# Reshaping a nanobody's interface with Helicobacter TsaE

The target, tRNA threonylcarbamoyladenosine biosynthesis protein TsaE: MEWILKEEELAKLAQILDLKNHQGIYLLSGDLASGKTTLVKALVNALGSKAKVTSPTFLTALDYGNHIYHYDIYNKDLKELFALGFLEEIEKEGWHFIEWGDENLAKILQQIGLPFCRIIINIEQNQRKYSIQGTLCTH

The starting nanobody: EVQLVESGGGLVQAGGSLGLSCSASGLVFSILLEGWYRQAPGKQREFVARITRAGGINYADTVKGRFTISRDNAKNTVYLQMNSLKPEDTAVYYCSSFTASLDVYWGQGTLVTVSS

Here is the predicted structure of the unmutated complex.
Amino acid sequence: MEWILKEEELAKLAQILDLKNHQGIYLLSGDLASGKTTLVKALVNALGSKAKVTSPTFLTALDYGNHIYHYDIYNKDLKELFALGFLEEIEKEGWHFIEWGDENLAKILQQIGLPFCRIIINIEQNQRKYSIQGTLCTH
Amino acid sequence: EVQLVESGGGLVQAGGSLGLSCSASGLVFSILLEGWYRQAPGKQREFVARITRAGGINYADTVKGRFTISRDNAKNTVYLQMNSLKPEDTAVYYCSSFTASLDVYWGQGTLVTVSS
């Protein structure tokens, strides 16, 4: 399922996801500068949070309160992340927005039975196309 | 290298109870998560329950309130207590583990048949 949305229309994606009723893991994929952090800002705002959303530079995770968590795993070793407790972290109650959550992480989550939503951002002719996959968001 | 052996399967009437156990051996220190899956005839394997090393527990919606997962770390054994069983619970039940090497290991399965 795919949508072409402008930045000001990203609240519509939160409605499509039924975000408020579907806590869990949200994997955000897209090339550099595709708008992953901008998407997190829109989704966090749609959950009613006034938190200042920033890119989690050098840190793996930011906690925005109200069970809203934001991660950037760009160039991180998944074996090292899981050894340091990443599994326990993303299983906490709440919304877990994981930038650079790619196909490798999605495969692991599927193998271990953790529901997720993967949001893929593609830039086509100055438009952003959003594709969603996964059992958390195909309801 | 983790080896998993399930036991406790059998025939039970609807509304009854059955307990499964899964014994782990080998590099058990590397286990990050253990779980139960099931596969009914002609269907895909589906998630039932899991427990993490830190004790986090999750259930499939279809079993919440009826099934309980637990773990005995001294015995390296994970249990699945199944209550209020329905014919729809009939399946081969598999124990699984996910390790620090990002590998998933499976047992051979144990058959649970729930008759009406």

The site on TsaE was largely helical. Leu78, Phe82, Leu87, Ile108 and Ile112 offered a hydrophobic surface, accompanied by Lys79, Ala83, Gln111, the acidic Glu88 and Glu91, and a loop carrying Gly113 and Leu114.

The nanobody met the hydrophobic surface with Leu32 and Leu33 from CDR1 and Phe98 and Leu102 from CDR3. Its CDR2 faced the two glutamates, while its framework Tyr37 hydrogen-bonded to the target backbone. Numbering is sequential along each chain and follows no antibody scheme.

All structures and effects on binding were computed, not measured. Each mutant was made from, and compared with, the best design so far, called the reference.

## R50W and L102Y

The R50W/L102Y mutant was predicted to bind TsaE less well than the starting design. In CDR2, Arg50 had formed a salt bridge with target Glu91, hydrogen-bonded to the Gly113 backbone and rested against Leu114. In CDR3, Leu102 had nestled among target Leu78, Lys79, Phe82 and Ile108. The mutant could not be placed reliably, so lost charge and added bulk were both only possible causes.

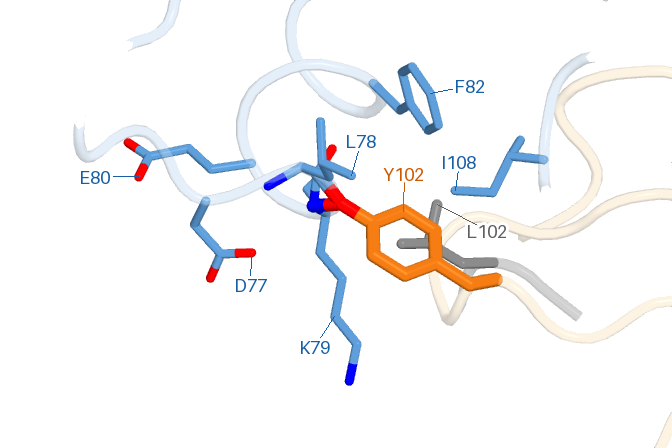
L102Y near target Leu78, Lys79, Phe82 and Ile108, with the old side chain gray, the new one orange and target residues blue. Dashes in these pictures mark polar contacts in a single prediction; only those that persist from model to model count as bonds in the text.

## R50L and S101V

R50L and S101V were evaluated together, and the prediction was unfavorable. Leucine could supply neither the charge nor the side-chain hydrogen bond of binder Arg50, whereas Ser101 in CDR3 had only grazed target Lys79. The arginine seemed the greater loss, though no dependable model of the complex emerged to check this.

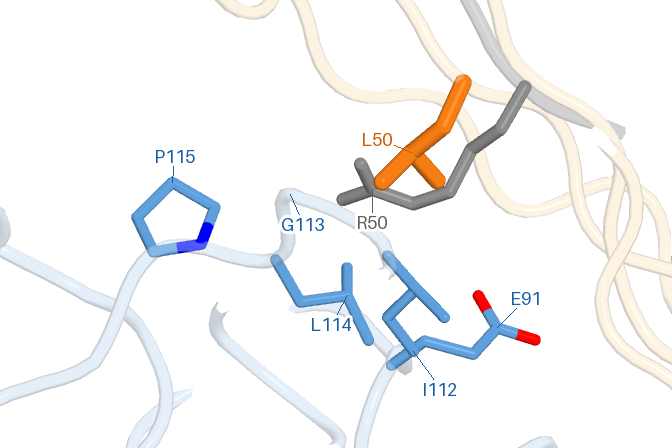
R50L beside target Glu91, Gly113 and Leu114.

## R50K, T52L and F98L

The computed effect of R50K, T52L and F98L was unfavorable for binding. Binder Thr52, in CDR2, had lightly touched target Leu87, Glu88 and Glu91, and binder Phe98 had lain against target Phe82, Ile108 and Ile112. Lysine kept the charge at position 50 but lacked arginine's reach and broad hydrogen-bonding group. With the new contacts uncertain, no single replacement could be blamed.

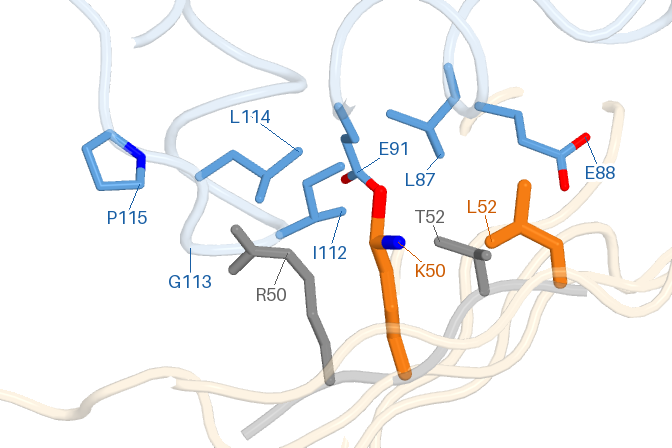
R50K and T52L near target Leu87, Glu88, Glu91 and Leu114.

## T52N and L102Y

The T52N/L102Y mutant was expected to bind worse, leaving the starting design as the reference. Asparagine kept binder position 52 polar, while tyrosine brought a ring and a hydroxyl to the largely nonpolar surroundings of binder Leu102. A poor fit there was plausible, but the binding geometry remained unresolved.

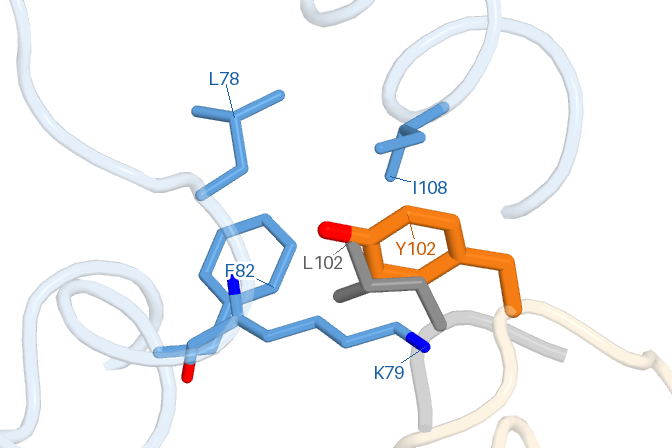
L102Y among target Leu78, Lys79, Phe82 and Ile108.

## T52L, A54S and F98L

For T52L, A54S and F98L, the prediction was favorable, and this mutant became the reference. Binder Leu52 now packed against target Leu87, Glu88 and Glu91, which threonine had scarcely reached. Binder Ser54 kept alanine's contact with target Glu88, binder Leu98 kept phenylalanine's partners, and framework Tyr37 gained packing against target Ile112.

Fuller packing may explain the gain, although no replacement was isolated. T52L and F98L had fared worse alongside R50K, suggesting that keeping Arg50, adding Ser54 or both mattered.

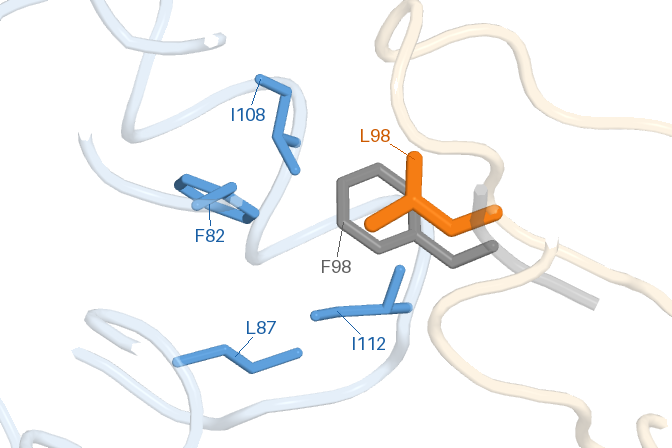
F98L facing target Phe82, Leu87, Ile108 and Ile112.

## L98H, A100F and S101D

The modelled effect of L98H, A100F and S101D, all in CDR3, was strongly unfavorable. Histidine put a polar ring where leucine had met target Phe82, Ile108 and Ile112, a likely mismatch. Binder Ala100 and Ser101 had only brushed target Lys79. Aspartate could in principle pair with that lysine, but no trustworthy structure supported the idea.

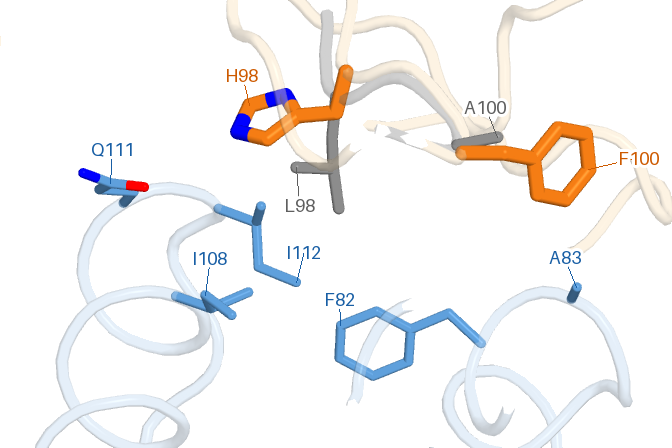
L98H and A100F near target Phe82, Ala83, Ile108 and Ile112.

## L102F

The L102F mutant was predicted to bind far worse. Binder Leu102 had fitted against target Leu78, Lys79, Phe82 and Ile108, and with phenylalanine the nanobody found no convincing placement. Hydrophobicity alone was apparently not enough. The spot probably suited a branched side chain better than a larger, flat ring, consistent with both earlier L102Y mutants.

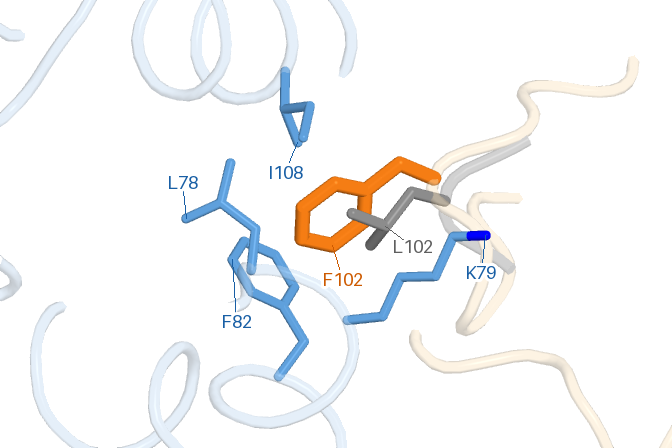
L102F laid onto the reference's pose, beside target Leu78, Lys79, Phe82 and Ile108.

## R50G, L52F and V104I

R50G, L52F and V104I were assessed together, and the computed verdict was unfavorable. In this reference, binder Arg50 paired with target Glu91 and hydrogen-bonded to the Ile112 backbone, and glycine removed that side chain entirely. The other replacements enlarged residues already in contact, including CDR3 Val104 against target Gln111. Without a reliable complex, lost bonds could not be distinguished from crowding.

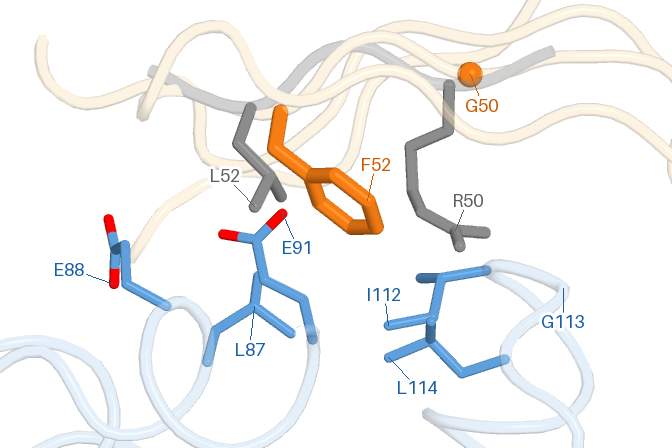
L52F and R50G near target Leu87, Glu88, Glu91 and Ile112.

## L32Y, L33R and L98I

The predicted effect of L32Y, L33R and L98I was a large loss of binding. Binder Leu32 had leaned on target Phe82, and binder Leu33 on target Leu87 and Ile112. Arginine brought charge toward this nonpolar surface, tyrosine added bulk, and isoleucine moved the branch point at position 98. Any of these could have hurt, and the resulting contacts were unclear.

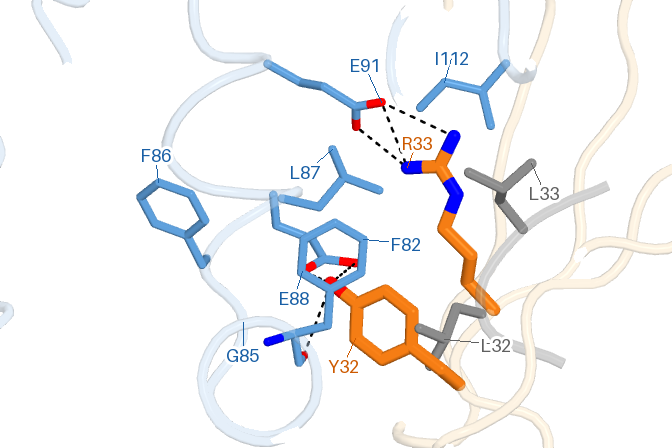
L32Y and L33R beside target Phe82, Leu87, Glu88 and Ile112.

## L33S and L102Y

The L33S/L102Y mutant was expected to bind much more weakly. Serine shortened the binder side chain that had reached target Leu87 and Ile112, while tyrosine again replaced the leucine beside target Leu78 and Phe82. No clear binding mode emerged. Given the L102F result, the ring alone might have accounted for the loss.

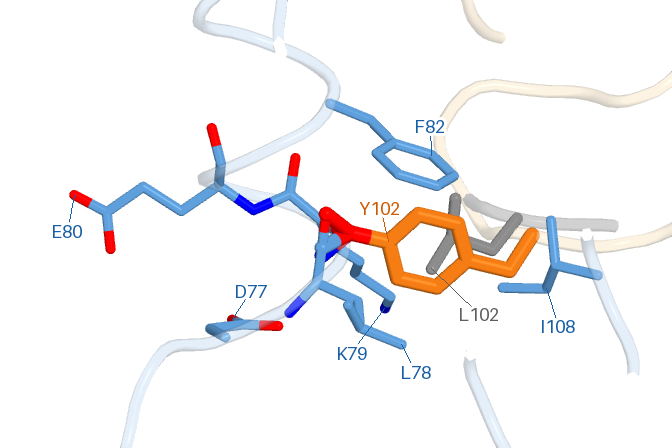
L102Y beside target Leu78, Lys79, Phe82 and Ile108.

## E34V, T99V and D103N

E34V, T99V and D103N received a favorable prediction, and all were carried forward. Neither position 34 in CDR1 nor positions 99 and 103 in CDR3 touched the target consistently, before or after, so contacts did not explain the gain. Removing two negative charges might have eased the approach to the target's glutamates, or the loops might have settled differently.

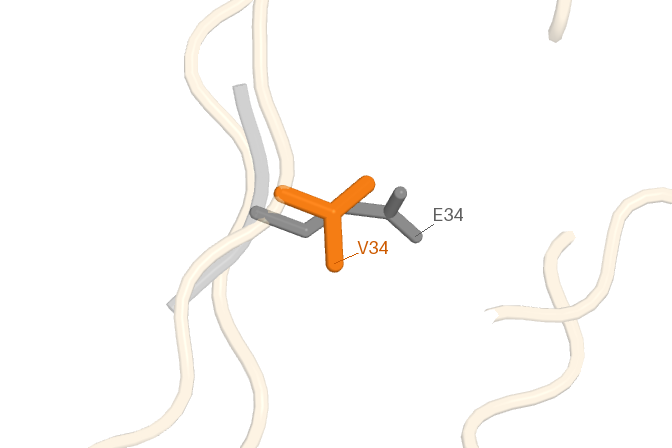
E34V in the nanobody, with no target residue near enough to draw.

## L32F and L33S

The computed effect of L32F with L33S was strongly unfavorable. Two CDR1 leucines that had together covered target Phe82, Leu87 and Ile112 were replaced, and the mutant's position on TsaE became uncertain. As with L32Y, a ring at position 32 may have fitted poorly, but neither aromatic replacement was tested alone.

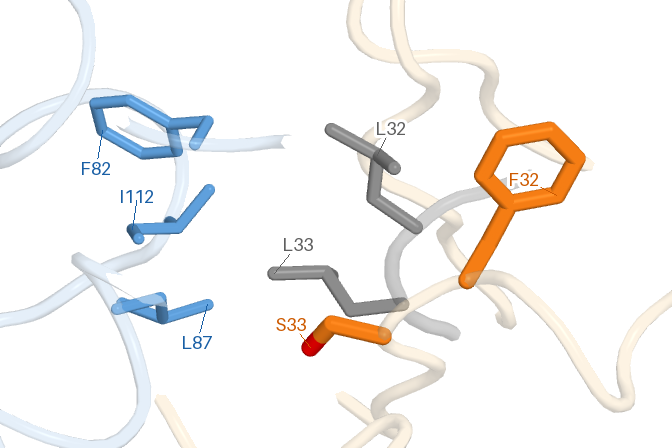
L33S and L32F facing target Phe82, Leu87 and Ile112.

## L98F

The L98F mutant, which restored the original residue, was predicted to bind far worse. Phenylalanine still contacted target Phe82, Ile108 and Ile112, but other contacts disappeared. Binder Tyr37 lost its packing against target Ile112, binder Arg50 its hydrogen bond to that residue's backbone, and binder Asn58 its hydrogen bond to target Glu91. The larger ring probably kept neighboring parts of the interface from seating closely.

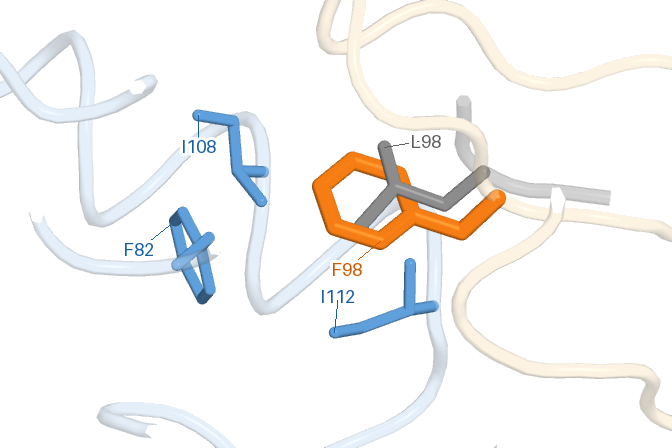
L98F against target Phe82, Ile108 and Ile112.

## L33S

L33S was evaluated alone, and the prediction was favorable, making this the new reference. Serine gave up leucine's packing against target Leu87 and Ile112, retaining just a glancing contact with Leu87. In exchange, binder Arg50 gained packing against target Glu91, and binder Ser54 gained a backbone hydrogen bond with target Glu88.

The smaller residue may have let CDR2 settle more closely. The earlier losses involving L33S therefore probably arose from the accompanying replacements, or from the combinations.

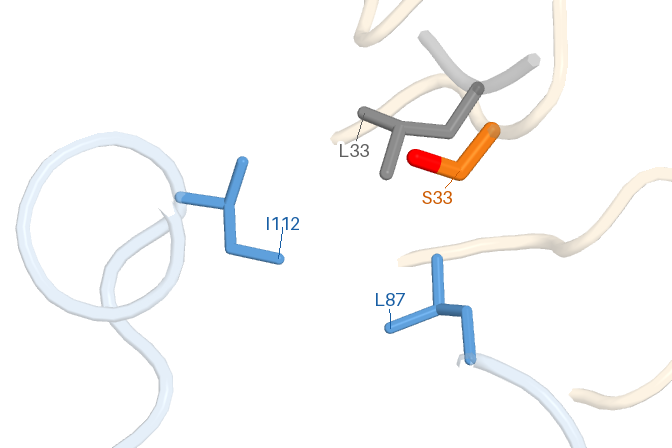
L33S beside target Leu87 and Ile112.

## L32V, R53M and V104L

The modelled effect of L32V, R53M and V104L was a steep drop in binding. Valine shortened the side chain facing target Phe82, methionine could not reproduce the hydrogen bond from CDR2 Arg53 to the target's Ala83 backbone, and leucine added bulk beside target Gln111. The complex was too uncertain to show which mattered most.

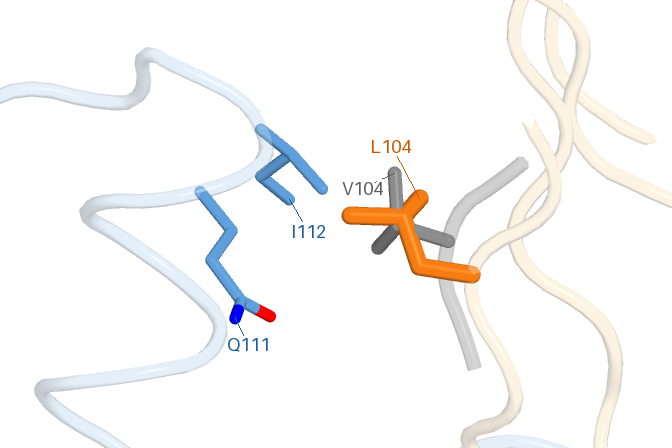
V104L near target Gln111 and Ile112.

## G56S, N58S and L98F

The G56S/N58S/L98F mutant was expected to bind much less well. In CDR2, Gly56 had made no lasting target contact, while Asn58 had hydrogen-bonded to target Glu91. The new contacts could not be established, but L98F had already been costly alone and was the likeliest cause. The result thus said little about either serine.

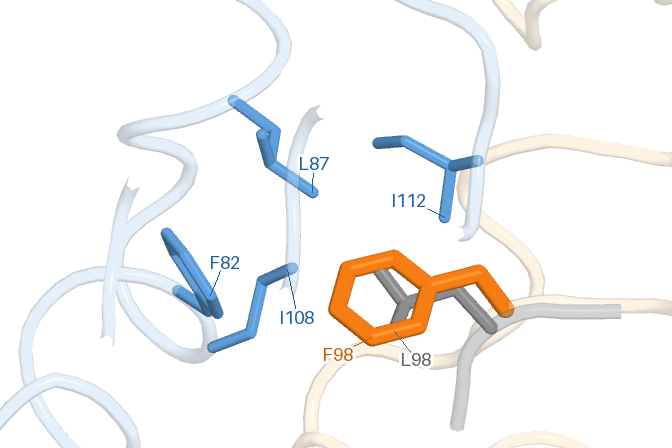
L98F near target Phe82, Leu87, Ile108 and Ile112.

## I57T and N58S

For I57T with N58S, the computed verdict was favorable, and both joined the reference. Binder Ser58 preserved the hydrogen bond to target Glu91 with a shorter side chain, and position 57 had no persistent target contact with either residue. Binder Arg50 lost its packing against Glu91 but kept the salt bridge. These contacts offered no clear reason for the improvement.

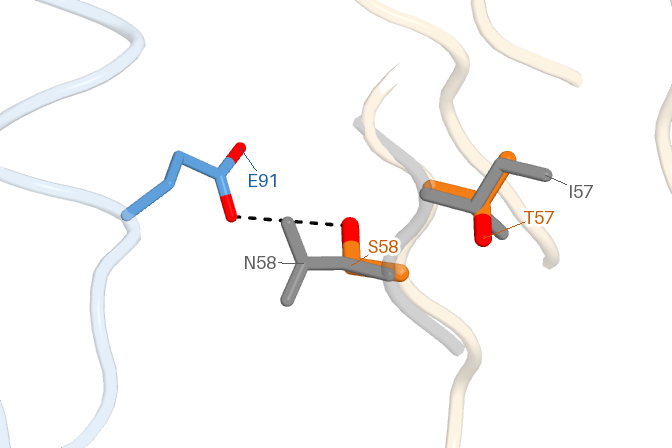
N58S and I57T with target Glu91.

## L98V

The predicted effect of L98V was strongly unfavorable, and the reference was retained. Valine is shorter than leucine and branches nearer the backbone, so it may have failed to span target Phe82, Ile108 and Ile112, although no reliable structure showed this. Together with L98F, the result suggested a narrow tolerance for size and shape.

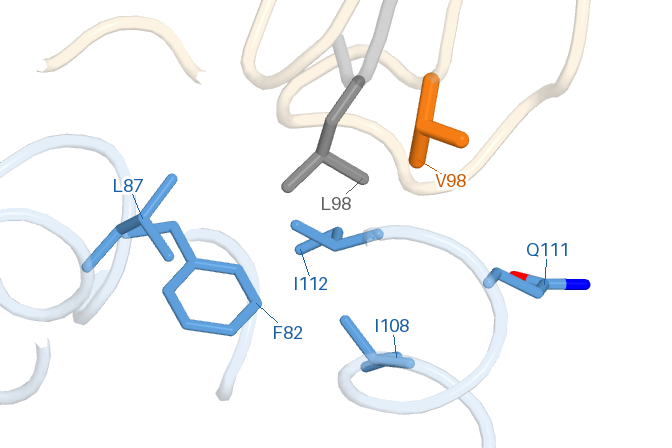
L98V facing target Phe82, Ile108, Gln111 and Ile112.

## The resulting design

The best design overall carried L33S, E34V, T52L, A54S, I57T, N58S, F98L, T99V and D103N. It was predicted to bind far better than the starting nanobody, with a confidently modelled interface.

Its sequence: EVQLVESGGGLVQAGGSLGLSCSASGLVFSILSVGWYRQAPGKQREFVARILRSGGTSYADTVKGRFTISRDNAKNTVYLQMNSLKPEDTAVYYCSSLVASLNVYWGQGTLVTVSS

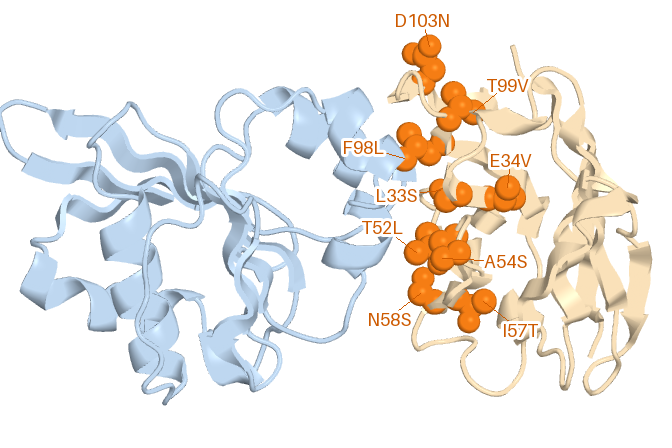
The final complex, with TsaE pale blue, the nanobody pale orange and side chains that differ from the start as orange spheres.

## What TsaE wants from a binder

The predictions favored leucines at binder positions 32, 98 and 102, gathered around target Phe82. The evidence was firmest at 98, where both phenylalanine and valine were costly alone, and at 102, where phenylalanine was. Binder Tyr37 and Val104 extended the interface to target Ile112 and Gln111.

Opposite target Glu88 and Glu91, the favored CDR2 combined Arg50 for a salt bridge, Leu52 for packing, and small serines at 54 and 58 that took part in hydrogen bonds. At binder position 33, serine was preferred to leucine despite touching less of the target.

The predictions argued against aromatic rings at 98 and 102. More tentatively, since these replacements always came with others, they argued against changing Arg50 or Leu32. Overall, they favored hydrophobic side chains sized to fill the site while leaving the neighboring polar contacts intact.